# Varying a minibinder against a peptidyl-prolyl isomerase

The target is a eukaryotic peptidyl-prolyl cis-trans isomerase, an enzyme that speeds rotation about the peptide bond preceding proline.

Target sequence: MSASWHTRTPTEGNPIVFFDVSMGGQPLGRVKMELFADVAPRTCENFRQFCTGDHRDRHTKQPIGYKGCSFHRCIKGFMLQGGDFVKGDGTGCVSIYGSSFADETFVGKHTGAGLLSMANSGPNSNGCQFFITCAPCEWLDGKHVVFGRVVGDGMLTVRRMESVPTGAGNRPNASLHITECGEM

The starting design is a 70-residue minibinder with two helices: EPPIHFNEEELAILKREHAAIHARLARMLAAVSPEERVRRSAEFQRAYYRETAEVVLRVKAIARRRQAAE

This is the structural model for those sequences.
């Protein structure tokens, strides 16, 4: 029997990170997330460092990460995708390990809403982009690495984000962006 | 707008179509050098995202029509 990953009991020692999100300049609230470092430590460290700004671009020497980044692709009843701070359109790919990195584990399953999972372009192509599930997505199991979950009241904010009207390519008509992010 | 719950038939479409997309991308990635994978990263990501979104939106429309008939 698969664990219920979207309602998994919090694990002591796992990092807790957050996004403060706005829609068209209006604050929507905070998305607080547990990273499953007990299961996918490399994937979680990549995400954590982009939340904290601990990772620095090798050329500019400045922190790079999710602060100011938008959710560029939203499909109601499916998922909210973001994290492309390189291109802003879903074509950017960078990780703290280089350009991309391997699928660490598929033990986490897309059992419900509020899971963090890695976006990719096929096997072993993880980078900076991720998605937050808005529903069970079992057809993604074994193909996308689940590495965390929204905790606390963060799902209220996720549901508000999910309501954003979208246009071509499922791009939000009003900017959904991370105004602040970090580790708690 | 009411939530969509995919039935067993609709989930089977999603699983089959997504698996086909994933298998095609796996073959494309295996056919090129690591250097070319980096160079073509944007191309691969656009294709994957477009195709998977199209499947989900198509099956969502099927489910919405079924739900409206209920």
């Amino acid at each position: 029997m698969s664990a219920s990953w979207h309602t998994r009991t919090p694990t002591e020692g796992n990092p807790i990170v957050f996004f403060d999100v706005s829609m068209g300049g209006q604050p929507l609230g905070r998305v607080k997330m547990e990273l499953f470092a007990d299961v996918a430590p490399r994937t979680c460290e990549n995400f954590r460092q982009f939340c904290t700004g601990d990772h620095r671009d090798r050329h500019t020497k400045q922190p790079i990460g999710y602060k100011g980044c938008s959710f560029h692709r939203c499909i109601k009843g499916f998922m909210l995708q973001g994290g492309d701070f390189v291109k802003g359109d879903g074509t950017g790919c960078v990780s703290i390990y280089g350009s991309s990195f391997a699928d660490e584990t598929f033990v986490g399953k897309h059992t419900g809403a509020g899971l963090l999972s890695m976006a990719n372009s096929g096997p072993n192509s993880n980078g900076c982009q991720f998605f937050i599930t808005c529903a069970p997505c079992e057809w993604l199991d074994g193909k996308h690495v689940v590495f965390g979950r929204v905790v606390g009241d963060g799902m209220l904010t996720v549901r508000r984000m999910e309501s954003v009207p979208t246009g071509a390519g499922n791009r939000p008509n009003a900017s959904l962006h991370i105004t602040e992010c970090g580790e708690m | 707008e009411p939530p969509i719950h995919f039935n067993e038939e609709e989930l089977a479409i999603l699983k089959r179509e997504h698996a086909a997309i994933h298998a095609r991308l796996a073959r494309m990635l295996a056919a090129v050098s690591p250097e070319e994978r980096v160079r073509r990263s944007a191309e691969f990501q656009r294709a994957y995202y477009r195709e998977t979104a199209e499947v989900v939106l198509r099956v969502k429309a099927i489910a919405r029509r079924r739900q409206a008939a209920e």

The site on the target includes a hydrophobic patch (I75, F78 and W139), a polar pair on the strands (R73 and Q81), and loops carrying T91, N120 to P123, K143 and H144. Every structure and outcome here is computed, and none has been measured. Each mutant is built on the best design so far, the incumbent, and compared with it.

1. L29Q, in the binder's first helix, is predicted to strengthen binding greatly. Leucine only grazes the target's S121, G122 and P123, whereas glutamine hydrogen-bonds to the S121 backbone, and binder H22 now rests against G122. An amide probably suits this exposed loop backbone better than a hydrocarbon does. The mutant becomes the incumbent.

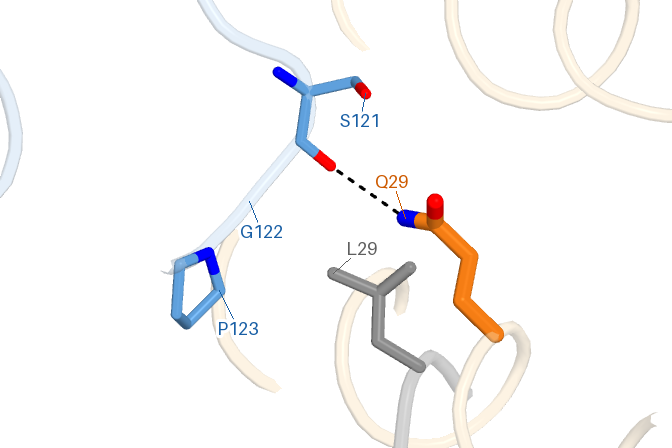
L29Q beside target S121, G122 and P123, with the old side chain gray, the new one orange and target residues blue. These views use one predicted model apiece and draw its polar contacts as dashes; only those that persist from model to model count as bonds in the text.

2. With Y49D, in the second helix, the design is expected to be a much weaker binder. Tyrosine lies against target R73, Q81 and G90, and its backbone hydrogen-bonds to R73. The aspartate mutant docks differently, with D49 just brushing target H6 and T7, perhaps because the ring was helping to seat the helix.

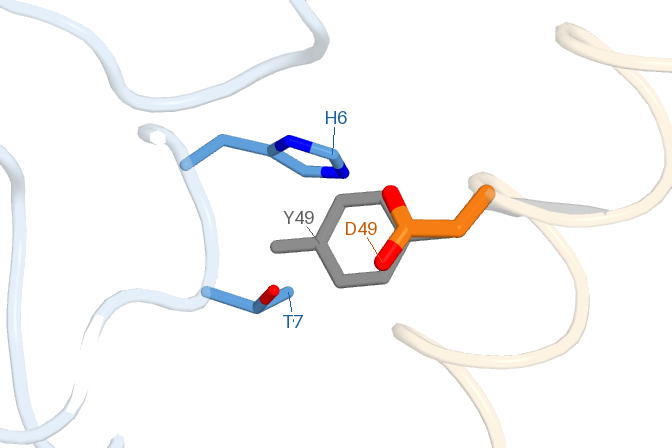
Y49D near target H6 and T7, with the old binder overlaid on the new pose.

3. Y48N, one position earlier, is predicted to weaken binding. Tyrosine contacts target S121 and H144 and hydrogen-bonds to the latter. Asparagine keeps S121 and bonds to the target's N120 backbone, but appears too short to reach H144. Binder Q45 also loses its bond to the target's T91 backbone.

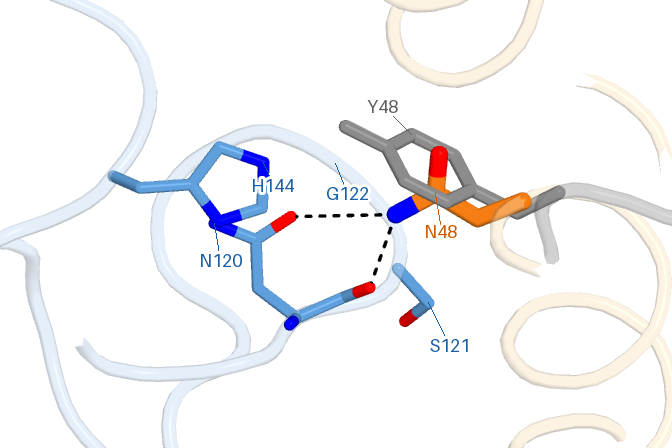
Y48N with target N120, S121, G122 and H144.

4. V56Y, further along the second helix, is expected to make a stronger binder. Like valine, tyrosine meets target F78 and W139, but it adds contact with I75 and a hydrogen bond to the G77 backbone. A large ring with a polar tip seems to suit both the hydrophobic patch and its rim. Y56 joins Q29 in the incumbent.

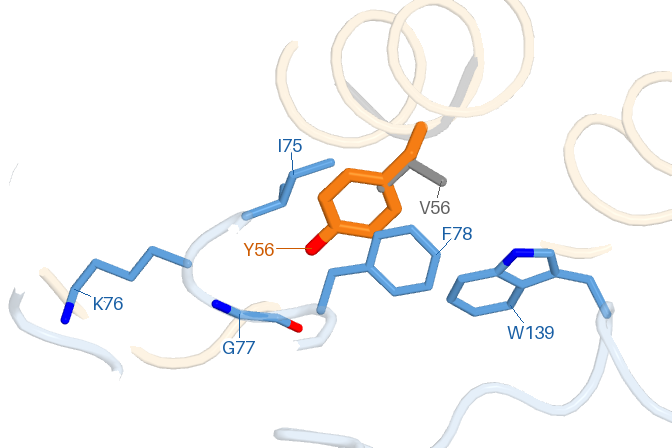
V56Y with target I75, G77, F78 and W139.

5. The second-helix replacement F44V is predicted to weaken binding. Both side chains merely skim target S121, so the contacts do not explain the result.

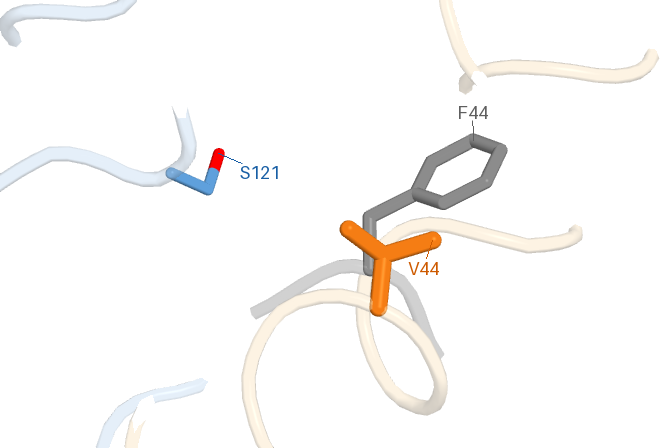
F44V beside target S121.

6. The L14R mutant is expected to be a far weaker binder. This first-helix leucine sits against target W139, and with arginine the binder cannot be placed with confidence. A long, charged side chain plausibly disrupts that hydrophobic contact.

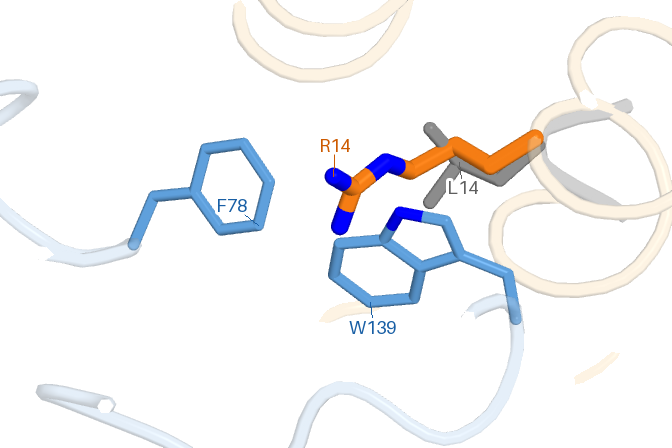
L14R with target F78 and W139, the mutant overlaid on the earlier pose.

7. A53E, in the second helix, leaves predicted binding about the same. Alanine hardly reaches the target, while glutamate forms a salt bridge with its R73, touches I75 and hydrogen-bonds to N170. However, binder T52 and the Y49 backbone lose their bonds to R73, and Y56 loses its bond to target G77. Gains and losses may cancel, and A53 stays.

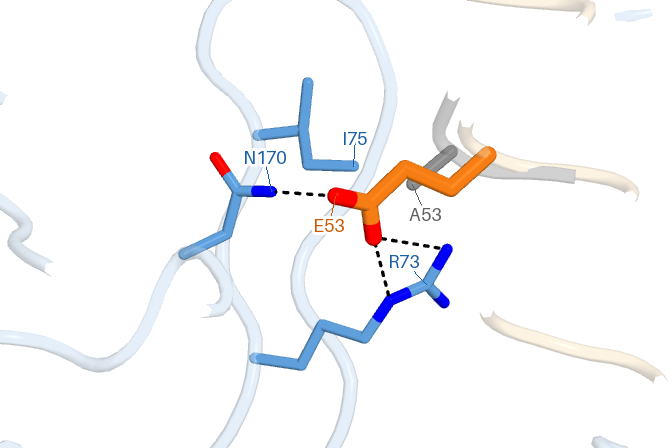
A53E with target R73, I75 and N170.

8. A53D, a shorter acid at the same position, is also predicted to make little difference. Aspartate makes the same links to target R73 and N170, without settling against I75, and the same neighboring hydrogen bonds disappear. Either acid seems to compete for an arginine the binder already engages.

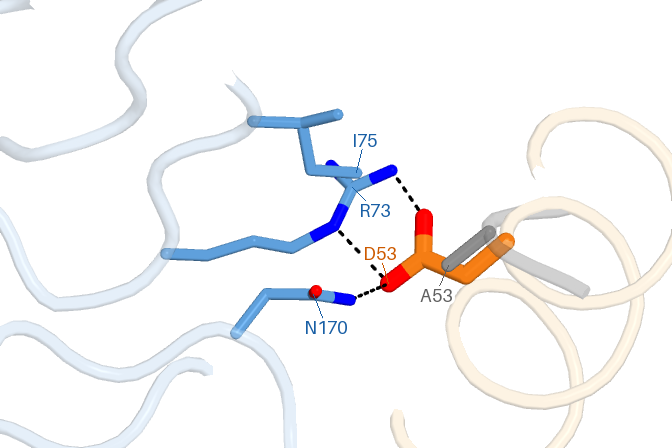
A53D with target R73, I75 and N170.

9. In the first helix, H22D is predicted to weaken binding sharply. Histidine lies across target G122, P123 and K143, and aspartate exchanges that fit for a salt bridge with K143. Binder A26 also loses target P123, and Q29 its bond to target S121. The charge pair apparently cannot replace close contact along this loop.

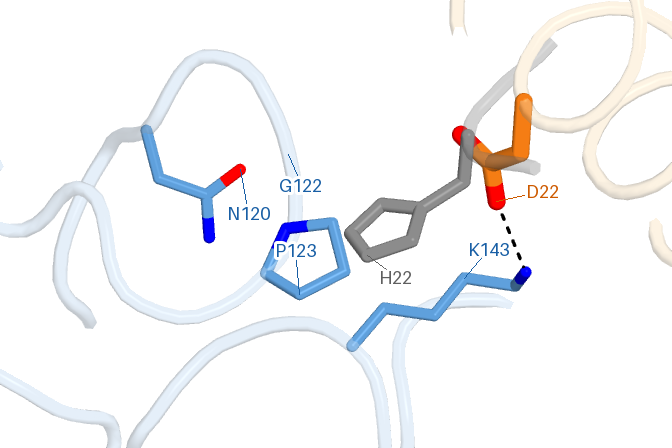
H22D with target G122, P123 and K143.

10. The E1W mutant, altered at the binder's N-terminus, is expected to be a weaker binder. Glutamate rests against target K76, whereas tryptophan finds no lasting partner, and binder T52 loses its bond to target R73. Removing a negative charge beside the lysine may contribute.

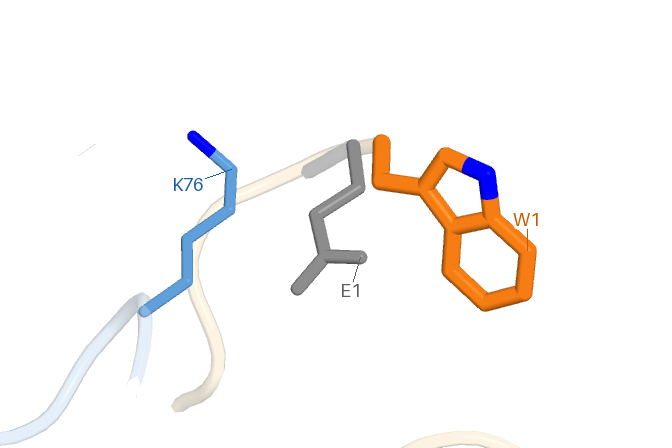
E1W beside target K76.

11. Together, Y48D and L57N in the second helix are predicted to weaken binding greatly. D48 gives up the tyrosine's hold on target S121 and H144, and N57 loses the leucine's faint contact with I75 and N170. Binder K15 also loses its salt bridge with target E138. Mutant 3 makes the missing tyrosine a suspect, but neither replacement is tested alone.

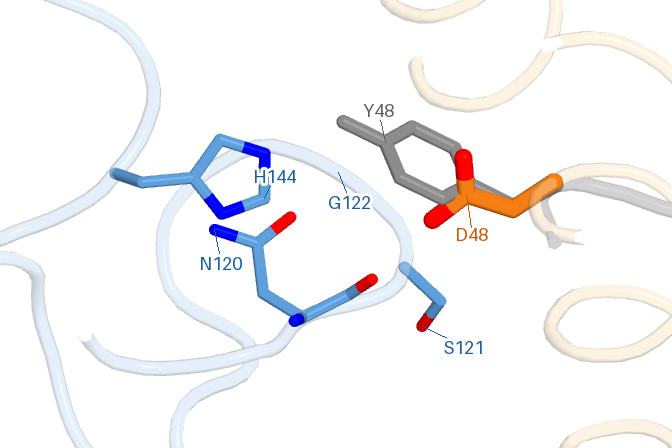
Y48D with target N120, S121, G122 and H144.

12. A mutant combining N7S and Y56V is expected to be a much weaker binder. Binder position 7, in a loop, makes no consistent target contact either way. Returning to valine keeps target F78 and W139 but forfeits I75 and the G77 hydrogen bond. That agrees with mutant 4, though N7S may add to the drop.

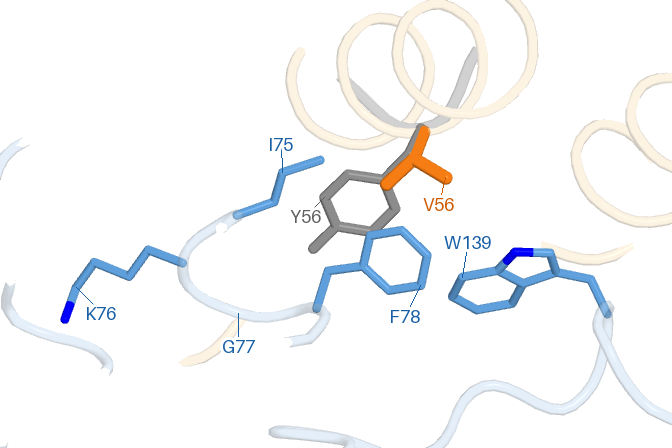
Y56V with target I75, G77, F78 and W139.

13. L25F, in the first helix, leaves predicted binding essentially unchanged. Leucine grazes target S121, and phenylalanine only grazes S121 and G122, so the extra bulk seems to find little use. The incumbent keeps L25.

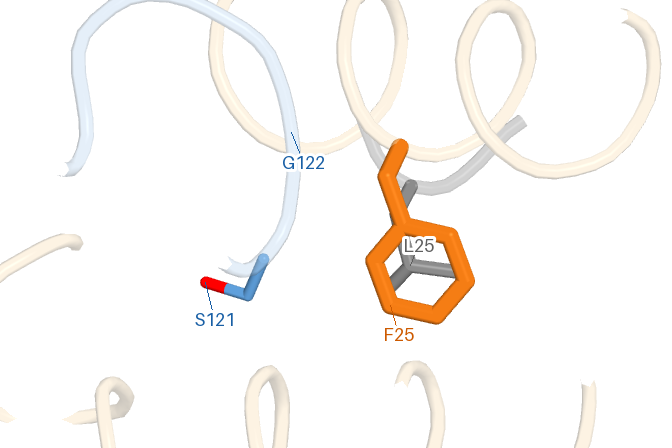
L25F beside target S121 and G122.

14. With H22F, the design is expected to bind about as well as the incumbent, which stays. Phenylalanine covers target G122, P123 and K143 just as histidine does. Set beside H22D, this suggests that a flat ring matters more here than polarity.

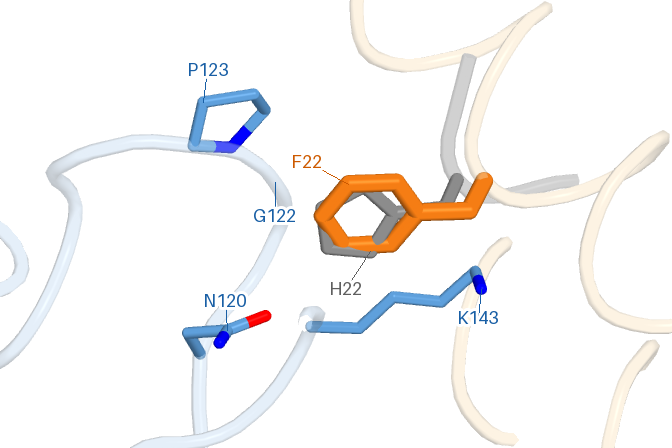
H22F with target G122, P123 and K143.

15. A42G and Y49D, both in the second helix, are together predicted to strengthen binding. Glycine nearly gives up the alanine's contact with target T91, and binder Q45 shifts from target T91 and Q129 to N120 and S121. D49 keeps the tyrosine's backbone bond to target R73, adds a salt bridge with it and hydrogen-bonds to Q81. Y49D fares badly in mutant 2, which lacks G42 and Y56, so its value seems to depend on its surroundings. Neither replacement can take sole credit, and both enter the incumbent.

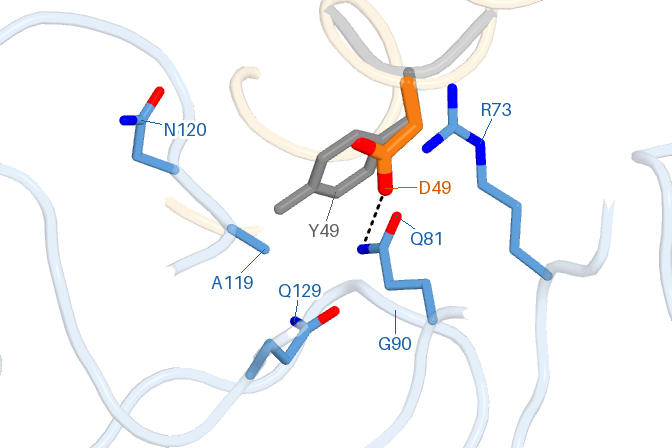
Y49D with target R73, Q81, G90 and Q129.

16. Pairing E1M with Q29K has little effect on predicted binding. Binder position 1 now only brushes target K76, as either glutamate or methionine. K29 preserves the glutamine's bond to the target's S121 backbone and also bonds to its side chain, while binder D49 loses its bond to target Q81 and R46 leaves target T91. Lysine appears to be another workable hydrogen-bond donor, but the incumbent stands.

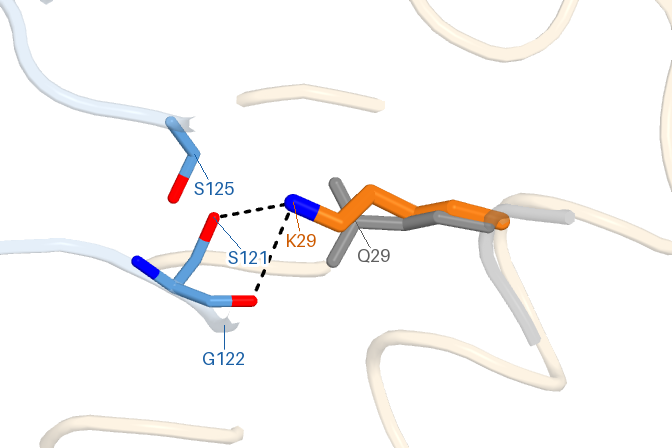
Q29K with target S121, G122 and S125.

17. R46E, in the second helix, is predicted to weaken binding severely. Arginine leans on target T91, whereas glutamate holds no stable contact. The lost contact may matter, as may placing a negative charge one turn from binder D49.

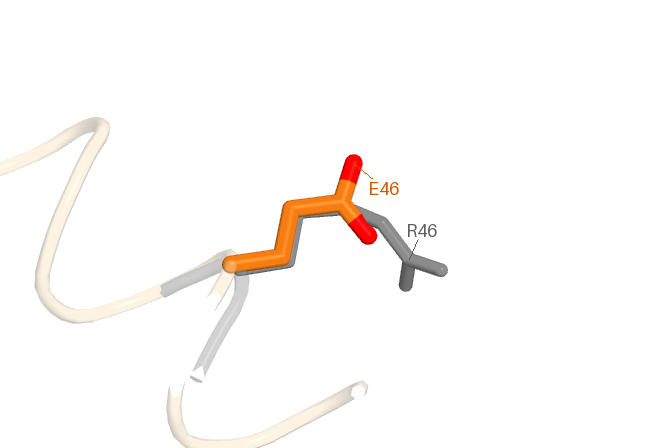
R46E, with the old binder overlaid on the new pose.

The best design overall is mutant 15, which carries L29Q, A42G, Y49D and V56Y. Its interface is confidently modelled, and it is expected to be a far stronger binder than the start.

Final sequence: EPPIHFNEEELAILKREHAAIHARLARMQAAVSPEERVRRSGEFQRAYDRETAEVYLRVKAIARRRQAAE

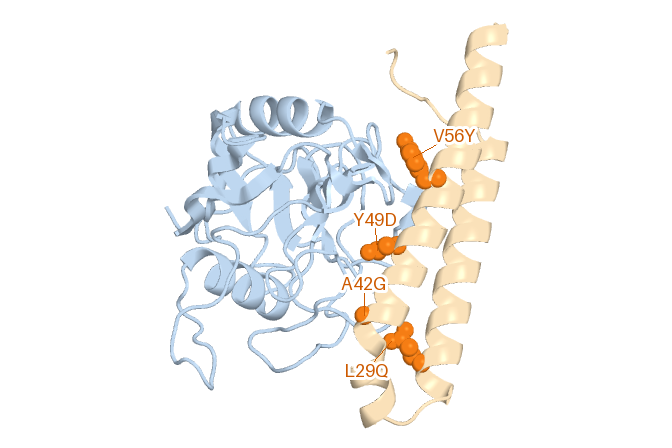
The final complex, with the target pale blue, the binder pale orange and side chains that differ from the start as orange spheres.

For this target, the predictions favor hydrophobic cover around its W139, supplied by binder F6, L11, L14 and a tyrosine at 56 that also reaches target I75 and G77. Binder K15 pairs with target E138 alongside. Near the target's S121 loop and H144, they favor a ring at binder position 22, a hydrogen-bond donor at 29 and tyrosine at 48. Target R73 is served by binder T52 and by aspartate at 49, which is favored here only alongside G42 and Y56.

They also favor keeping binder F44 and R46, and avoiding tryptophan at 1, arginine at 14, aspartate at 22 and short polar side chains at 48. An added salt bridge brings no predicted benefit at 22 or 53, where it comes at the cost of existing contacts.